# Designing a minibinder for 2-amino-4-hydroxy-6-hydroxymethyldihydropteridine pyrophosphokinase from Verrucomicrobiota

Target: MSSDLADRAWVALGSNLGAPQDTVARAMDALEPLSAAPLLRSSLWWSTPVDCPPGSPPFINAVVGLMPLADETPESLLQRLHEIENRFGRLPRKVVNEPRSLDLDLIAFRKDTRTGGGLILPHPRAHLRKFVLAPLAELAPDLILPGQTKSVSALLDQLTTGELVRKFQ

Starting binder: RRRRENNGEGYTREEMIEIAAALYDNLKELFEEMGAPEEAQEEFVARYNELREAFLATEDDDERRARFEELIFYIMDVFEEVMR

Here is the predicted structure of the unmutated complex.
């Protein structure tokens, strides 16, 4: 496994409102300045909505791997992610009936662990979610997240959850 | 906006029905919003009903999952076509 991949922070992106493929792509662009090296970007993936309001459209999900800037901490990065989410929620709509939202989740920050204080790291449920593991396996199939003994690809293969994921074409 | 808490469990039959129905309704709204051709809408409704009936008719858990997958991926294919 490349040590470069283990030195990255991993962020999951999701959107299911308006033109979600455009939203996720623009969000990846917004994350680029937070990386000291070129951002690793997964494909876009369809996923079935889970734990969402009735009538939710399907999600577009992706994962990026960024190289944290010199003074970045998990907490400061999380705050920057929240600021990006807020910008996407505050943008004027181009079409009145197309609401826009973006979810950004910090999956891992190098090998760091956190157990409280408003941040649990690695993300406590990422290893159970196809919509995180599939795009992450595309970029870092051999990565072993802190607290896991199996690689990302092995975790994905063992999942028995019913959620459906497929690359967006 | 939040994803379901996932404890490693698959969808129940009732959840599958609800997910498919919600996605169908959202696609119907998209057809109206985009002004999709009548033929495309009719084709979608006919094929969706065919796949939905096949899904509803199965009693085997593995076959049910397979038919659910077929139904959902068809809906996703139509989303991509309309959004193109």
């Amino acid at each position: 496994m490349s040590s470069d991949l283990a030195d990255r922070a991993w962020v999951a992106l999701g959107s299911n409102l308006g033109a979600p493929q455009d939203t996720v792509a623009r969000a990846m662009d917004a994350l680029e300045p937070l990386s000291a090296a070129p951002l690793l970007r997964s494909s876009l993936w369809w996923s079935t909505p889970v734990d969402c309001p009735p009538g939710s459209p399907p999600f577009i999900n992706a994962v990026v791997g960024l190289m944290p800037l010199a003074d970045e901490t998990p907490e400061s990065l999380l705050q920057r992610l929240h600021e990006i989410e807020n910008r996407f929620g505050r943008l004027p709509r181009k079409v009145v009936n197309e609401p826009r939202s973006l979810d950004l989740d910090l999956i891992a920050f190098r090998k760091d662990t956190r157990t409280g204080g408003g941040l649990i790291l690695p993300h406590p449920r990422a290893h159970l979610r196809k919509f995180v593991l599939a795009p992450l396996a595309e970029l870092a199939p051999d990565l072993i997240l802190p607290g896991q003994t199996k690689s990302v690809s092995a975790l994905l293969d063992q999942l028995t959850t019913g959620e459906l994921v497929r690359k967006f074409q | 906006r939040r994803r379901r808490e996932n404890n490693g469990e698959g969808y129940t039959r009732e959840e599958m029905i609800e997910i498919a129905a919600a996605l169908y309704d959202n696609l119907k709204e998209l057809f109206e919003e985009m002004g999709a051709p009548e033929e495309a809408q009719e084709e979608f409704v006919a094929r969706y009903n065919e796949l939905r009936e096949a899904f509803l008719a199965t009693e085997d858990d593995d076959e049910r999952r397979a038919r659910f997958e077929e139904l959902i991926f068809y809906i996703m294919d139509v989303f991509e076509e309309v959004m193109r």

All structures and outcomes here come from comparing computed predictions, and none is measured.

## L23I/E80D

Q: The binder's L23, in helix 1, rests on target P58. Its E80, in helix 3, packs against and hydrogen-bonds to target W46 and Q169, touches F168 and forms a salt bridge with R166. Would you expect L23I/E80D to help engagement?

A: No, predicted engagement seems unaffected, so the starting design stays. I23 still meets P58, and D80 keeps the polar bonds while losing the packing on W46. Both changes preserve the chemistry, which probably explains the tie.

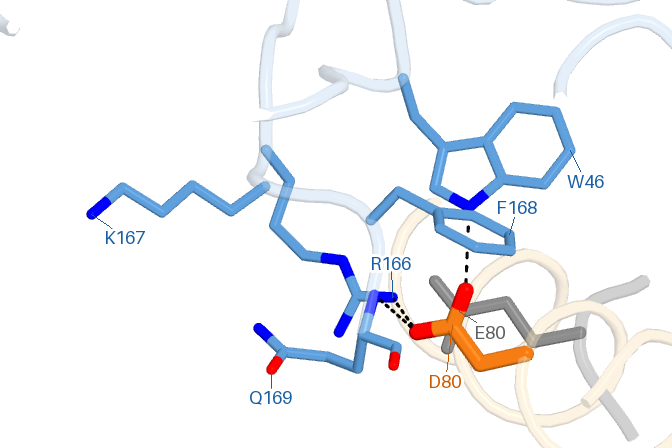
E80D beside target W46, R166, F168 and Q169, with the old side chain gray, the new one orange and target residues blue. Dashes in these pictures mark polar contacts in a single prediction; the text follows the consensus of the predictions, so the two can differ.

## N6Q/F68K

Q: Binder loop residue N6 hydrogen-bonds to the backbone of target L128 and touches T161, while F68, in helix 3, leans on target L164. Is weaker binding predicted for N6Q/F68K?

A: Yes, much weaker binding is predicted, and the model cannot place the binder reliably. A charged lysine is plausibly a poor neighbor for leucine, though either change could be responsible.

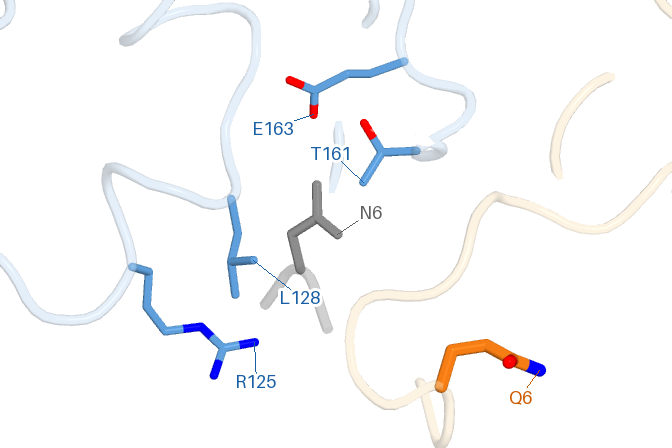
N6Q, laid onto the earlier pose, with target R125, L128, T161 and E163.

## E80F

Q: The binder's E80 makes polar bonds to target W46, R166 and Q169. Does E80F damage predicted binding?

A: It does; binding is expected to suffer. F80 packs against W46, F168 and Q169, but the hydrogen bonds and salt bridge vanish, and binder I19 loses touch with target T48. Aspartate keeps those polar bonds in the design that ties, so the acid group seems more useful here than bulk.

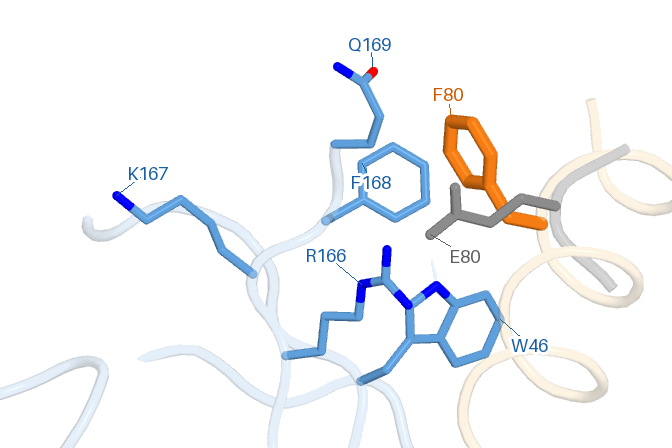
E80F with target W46, R166, F168 and Q169.

## R4T

Q: R4, in the binder's opening loop, lies against target V50. True or false: R4T strengthens predicted binding.

A: False; the prediction is essentially unchanged. T4 sits against target H123 and hydrogen-bonds through its backbone to R125 and R129, while binder N6 takes over at V50. The loop seems to trade contacts for no net gain.

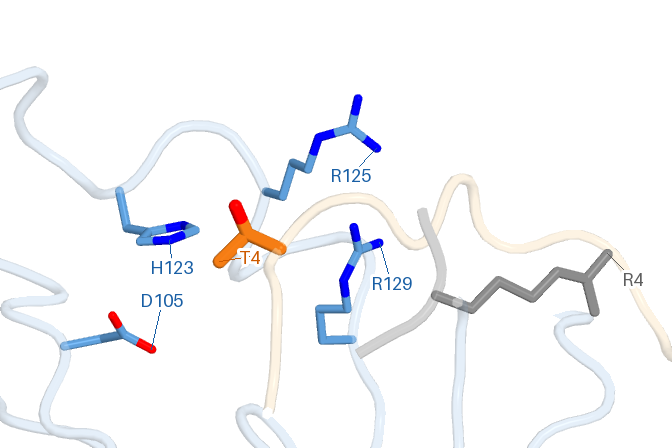
R4T with target D105, H123, R125 and R129, the old binder laid onto the new pose.

## F68L

Q: The ring of binder F68 packs against target L164. What happens to predicted binding in the F68L variant?

A: It is predicted to go down, and the binder's position becomes uncertain. Leucine is still hydrophobic, so greasiness alone appears insufficient. The size or flat shape of the ring may matter, which would also fit the lysine design.

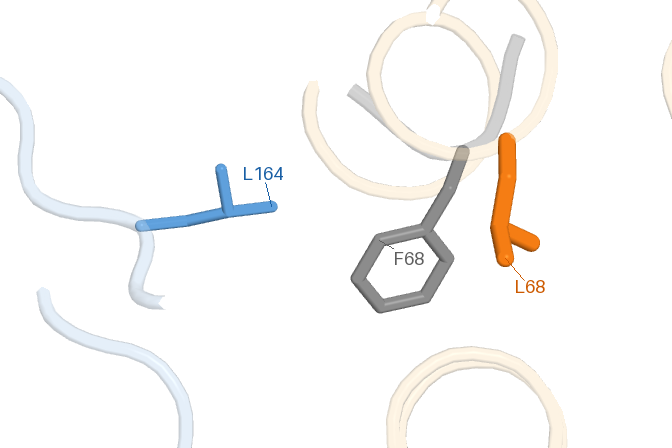
F68L with target L164.

## R4N/N6E

Q: In the binder's loop, R4 touches target V50, and N6 contacts target L128 and T161. Would dropping R4N/N6E from the panel mean missing a design predicted to bind better?

A: No, it is predicted to bind about the same. N4 finds no lasting partner, and E6 only grazes target R125. The original contacts look dispensable, which shifts suspicion toward F68K in the earlier pair.

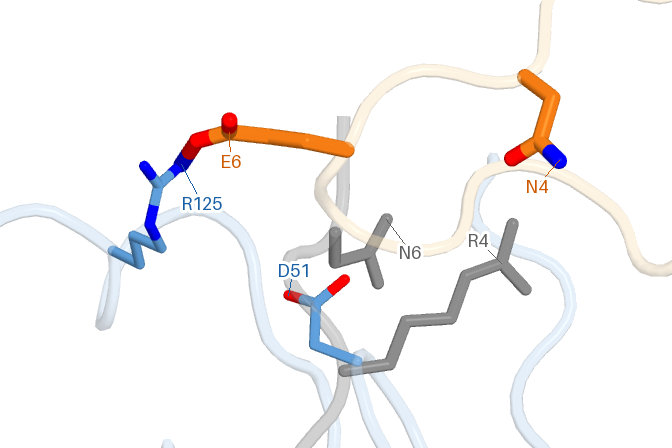
R4N/N6E with target D51 and R125, the old binder laid onto the new pose.

## E80P

Q: From helix 3, binder E80 reaches target W46, R166, F168 and Q169. Would you expect E80P to help engagement?

A: No, it is expected to hinder engagement severely, and no dependable complex is predicted. Proline removes the acid, as phenylalanine does, and also lacks the backbone NH that a helix relies on. A distorted helix could explain the larger loss.

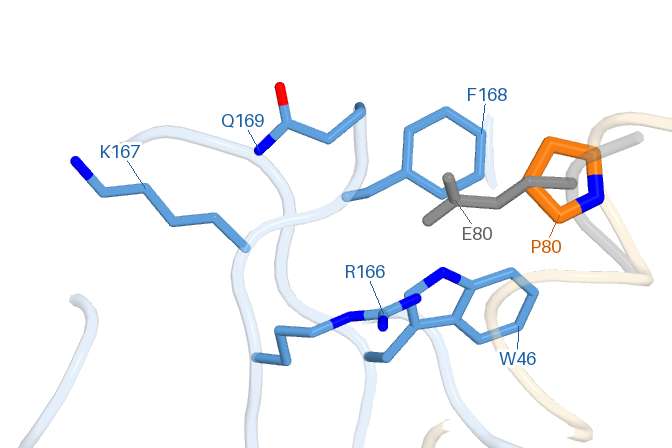
E80P, laid onto the earlier pose, with target W46, R166, F168 and Q169.

## R1E/F73R

Q: The binder's R1 just brushes target P53, and F73, in helix 3, lies across target L164 and R166. Is R1E/F73R predicted to bind less well than the best design so far?

A: Yes, far weaker binding is predicted, with no convincing placement. F73R is the likelier cause, since it swaps a packing ring for a positive charge beside R166, but the changes are not tested separately.

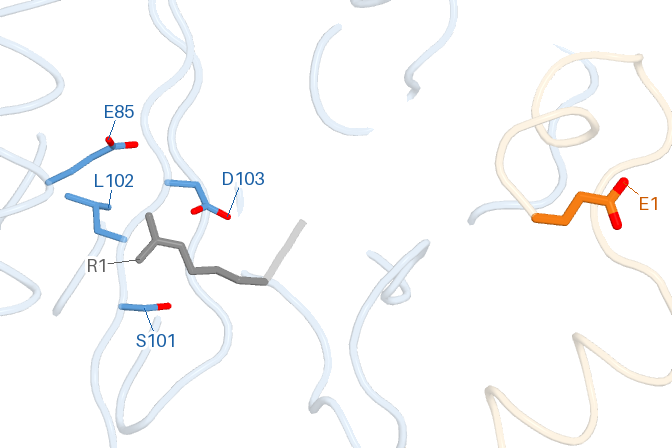
R1E, laid onto the earlier pose, with target E85, S101, L102 and D103.

## G8L/F73Y

Q: Binder G8, in the loop, makes a backbone hydrogen bond to target T160, while F73 covers target L164 and R166. Does G8L/F73Y damage predicted binding?

A: It does, badly, and the pose becomes unreliable. Leucine may restrict a bend that glycine allows, or tyrosine's hydroxyl may fit poorly in the interface. This design cannot tell the two apart.

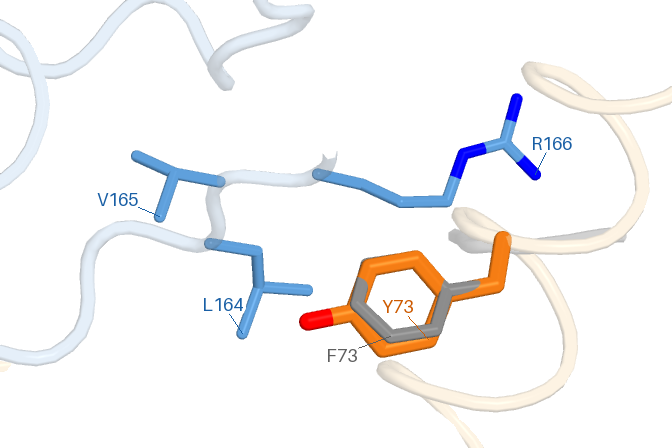
F73Y with target L164, V165 and R166.

## M76F

Q: Binder M76, in helix 3, packs against W46 and S47 on a target strand. True or false: M76F strengthens predicted binding.

A: True, predicted binding improves greatly, and this becomes the best design so far. F76 keeps both contacts and also reaches target P58. A broad, rigid ring probably fills the space between tryptophan and proline better than flexible methionine does.

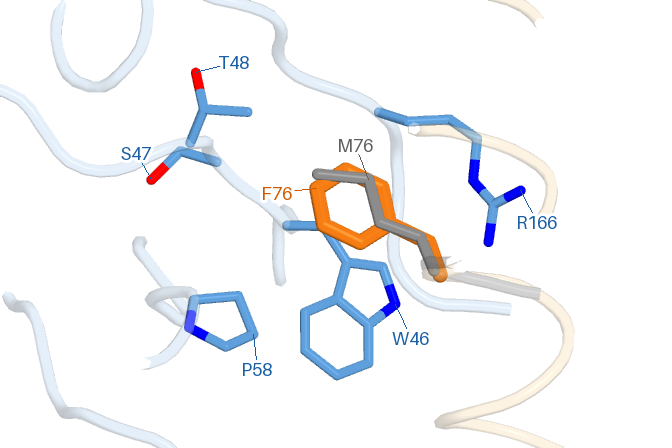
M76F with target W46, S47, T48, P58 and R166.

## L23F/E43R

Q: With F76 in place, binder L23 touches target P57 and P58, while E43, in helix 2, has no regular partner on the target. What happens to predicted binding with L23F/E43R?

A: It is predicted to go up, and both changes are carried forward. F23 keeps the two prolines and adds target T48 and P49, while R43 stays out of contact. Aromatic rings pack well on proline, so F23 is the likelier contributor, though it is never tested alone.

The gain comes despite some apparent costs. Binder E5 now sits near the like-charged target D51, and binder I19, N26 and F76 lose contacts with target T48, G55 and S47, respectively.

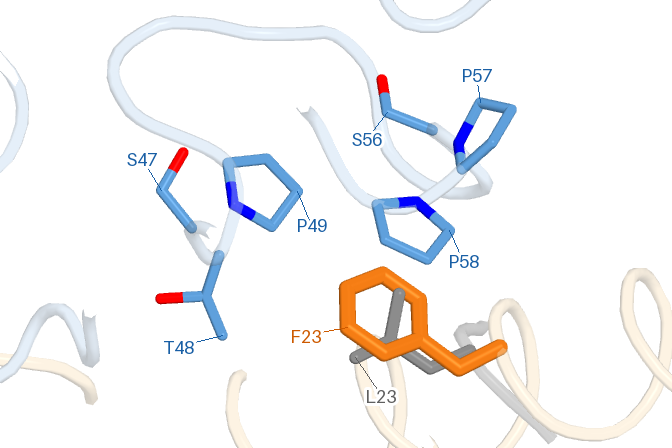
L23F with target T48, P49, P57 and P58.

## E69Y/F76Q

Q: In helix 3, binder E69 rests on target L164, and F76 now packs against target W46, P58 and R166. Would dropping E69Y/F76Q mean missing a design predicted to bind better?

A: No; predicted binding declines sharply, and no trustworthy pose emerges. Polar glutamine probably cannot replace the ring's packing, although the bulkier Y69 could also contribute.

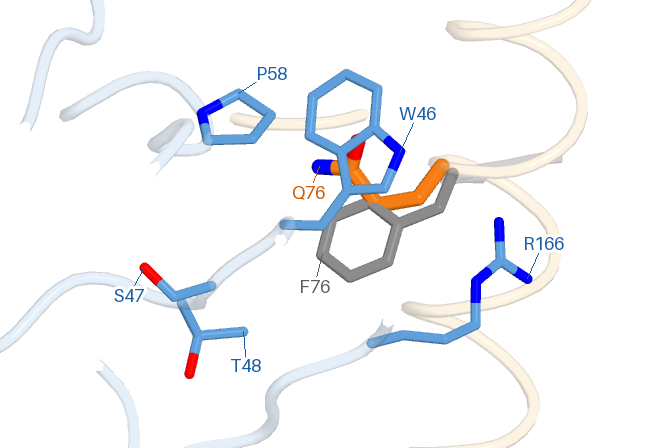
F76Q, laid onto the earlier pose, with target W46, S47, T48, P58 and R166.

## E18D

Q: Binder E18, in helix 1, touches P54 in a target loop. Would you expect E18D to help engagement?

A: No, predicted engagement seems unaffected, and E18 stays. The shorter D18 loses P54. Elsewhere, binder N26 regains its hydrogen bond to the backbone of target G55, binder M83 meets target Q21, and binder E5 no longer sits close to target D51. These shifts may be minor or may cancel out.

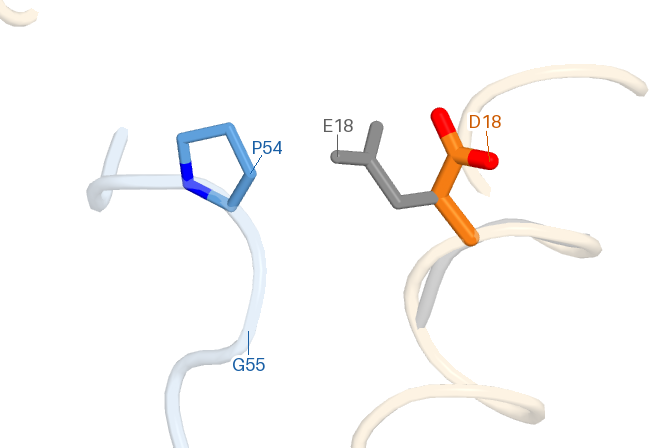
E18D with target P54 and G55.

## E18K

Q: Is weaker binding predicted for E18K, which reverses the charge of the binder residue touching target P54?

A: No, comparable binding is expected, and the change is not kept. K18 makes no consistent contact, and the close approach of binder E5 to target D51 again disappears. With both aspartate and lysine tolerated, neither charge nor the P54 contact seems important here.

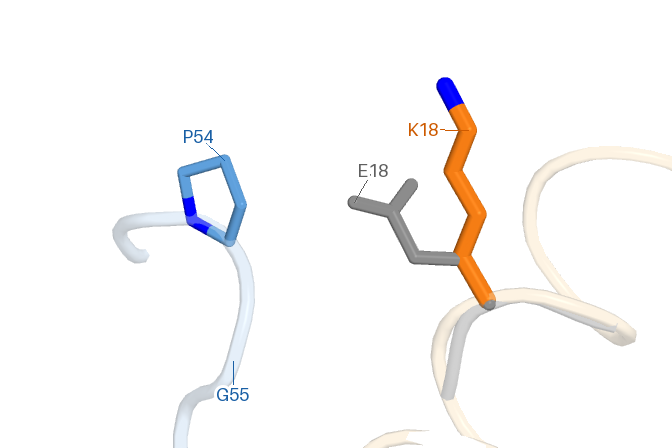
E18K with target P54 and G55.

## Y11F/F76Q

Q: Binder loop residue Y11 hydrogen-bonds to target T48 and the backbone of P49, and packs against T48, G162 and E163. Binder F76 sits against target W46, P58 and R166. Does Y11F/F76Q damage predicted binding?

A: It does; the predicted loss is large, and the binder has no clear placement. F76Q features in both designs that lose heavily to the best design so far, making it the common suspect. Y11F also removes a hydrogen-bonding hydroxyl, however, and its share is unknown.

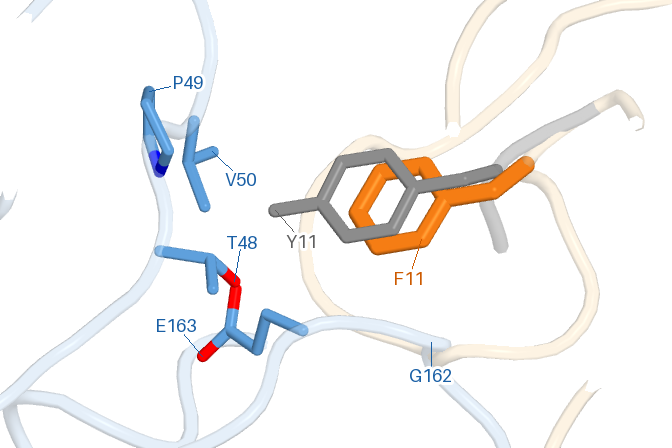
Y11F, laid onto the earlier pose, with target T48, P49, V50, G162 and E163.

## The final design

The best design overall is L23F/E43R/M76F, predicted to bind far better than the starting design and with a confidently modelled interface.

Final binder: RRRRENNGEGYTREEMIEIAAAFYDNLKELFEEMGAPEEAQERFVARYNELREAFLATEDDDERRARFEELIFYIFDVFEEVMR

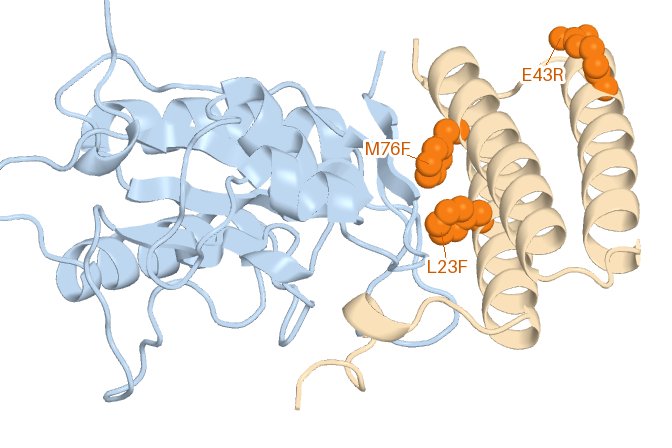
The final complex, with the target pale blue, the binder pale orange and the changed side chains as orange spheres.

## What this target wants

The predictions favor aromatic packing from binder helices 3 and 1. The clearest case is phenylalanine at 76, against target W46 and P58, with F79 packing alongside. Phenylalanine at 23 appears to suit the proline-rich loop at target P49, P57 and P58. Around target L164, they favor keeping binder F68 and, on less direct evidence, F73.

At binder position 80 they favor an acid, glutamate or probably aspartate, to pair with target R166 and hydrogen-bond to W46 and Q169. Binder D77 also pairs with R166, and Y11 bonds to target T48, though neither is tested alone. Binder positions 4, 6 and 18 look forgiving.

The predictions argue against leucine at binder position 68 and against phenylalanine or, especially, proline at 80. Charged or polar replacements for the rings at 68, 73 and 76 also look best avoided, with the caveat that each comes paired with another change.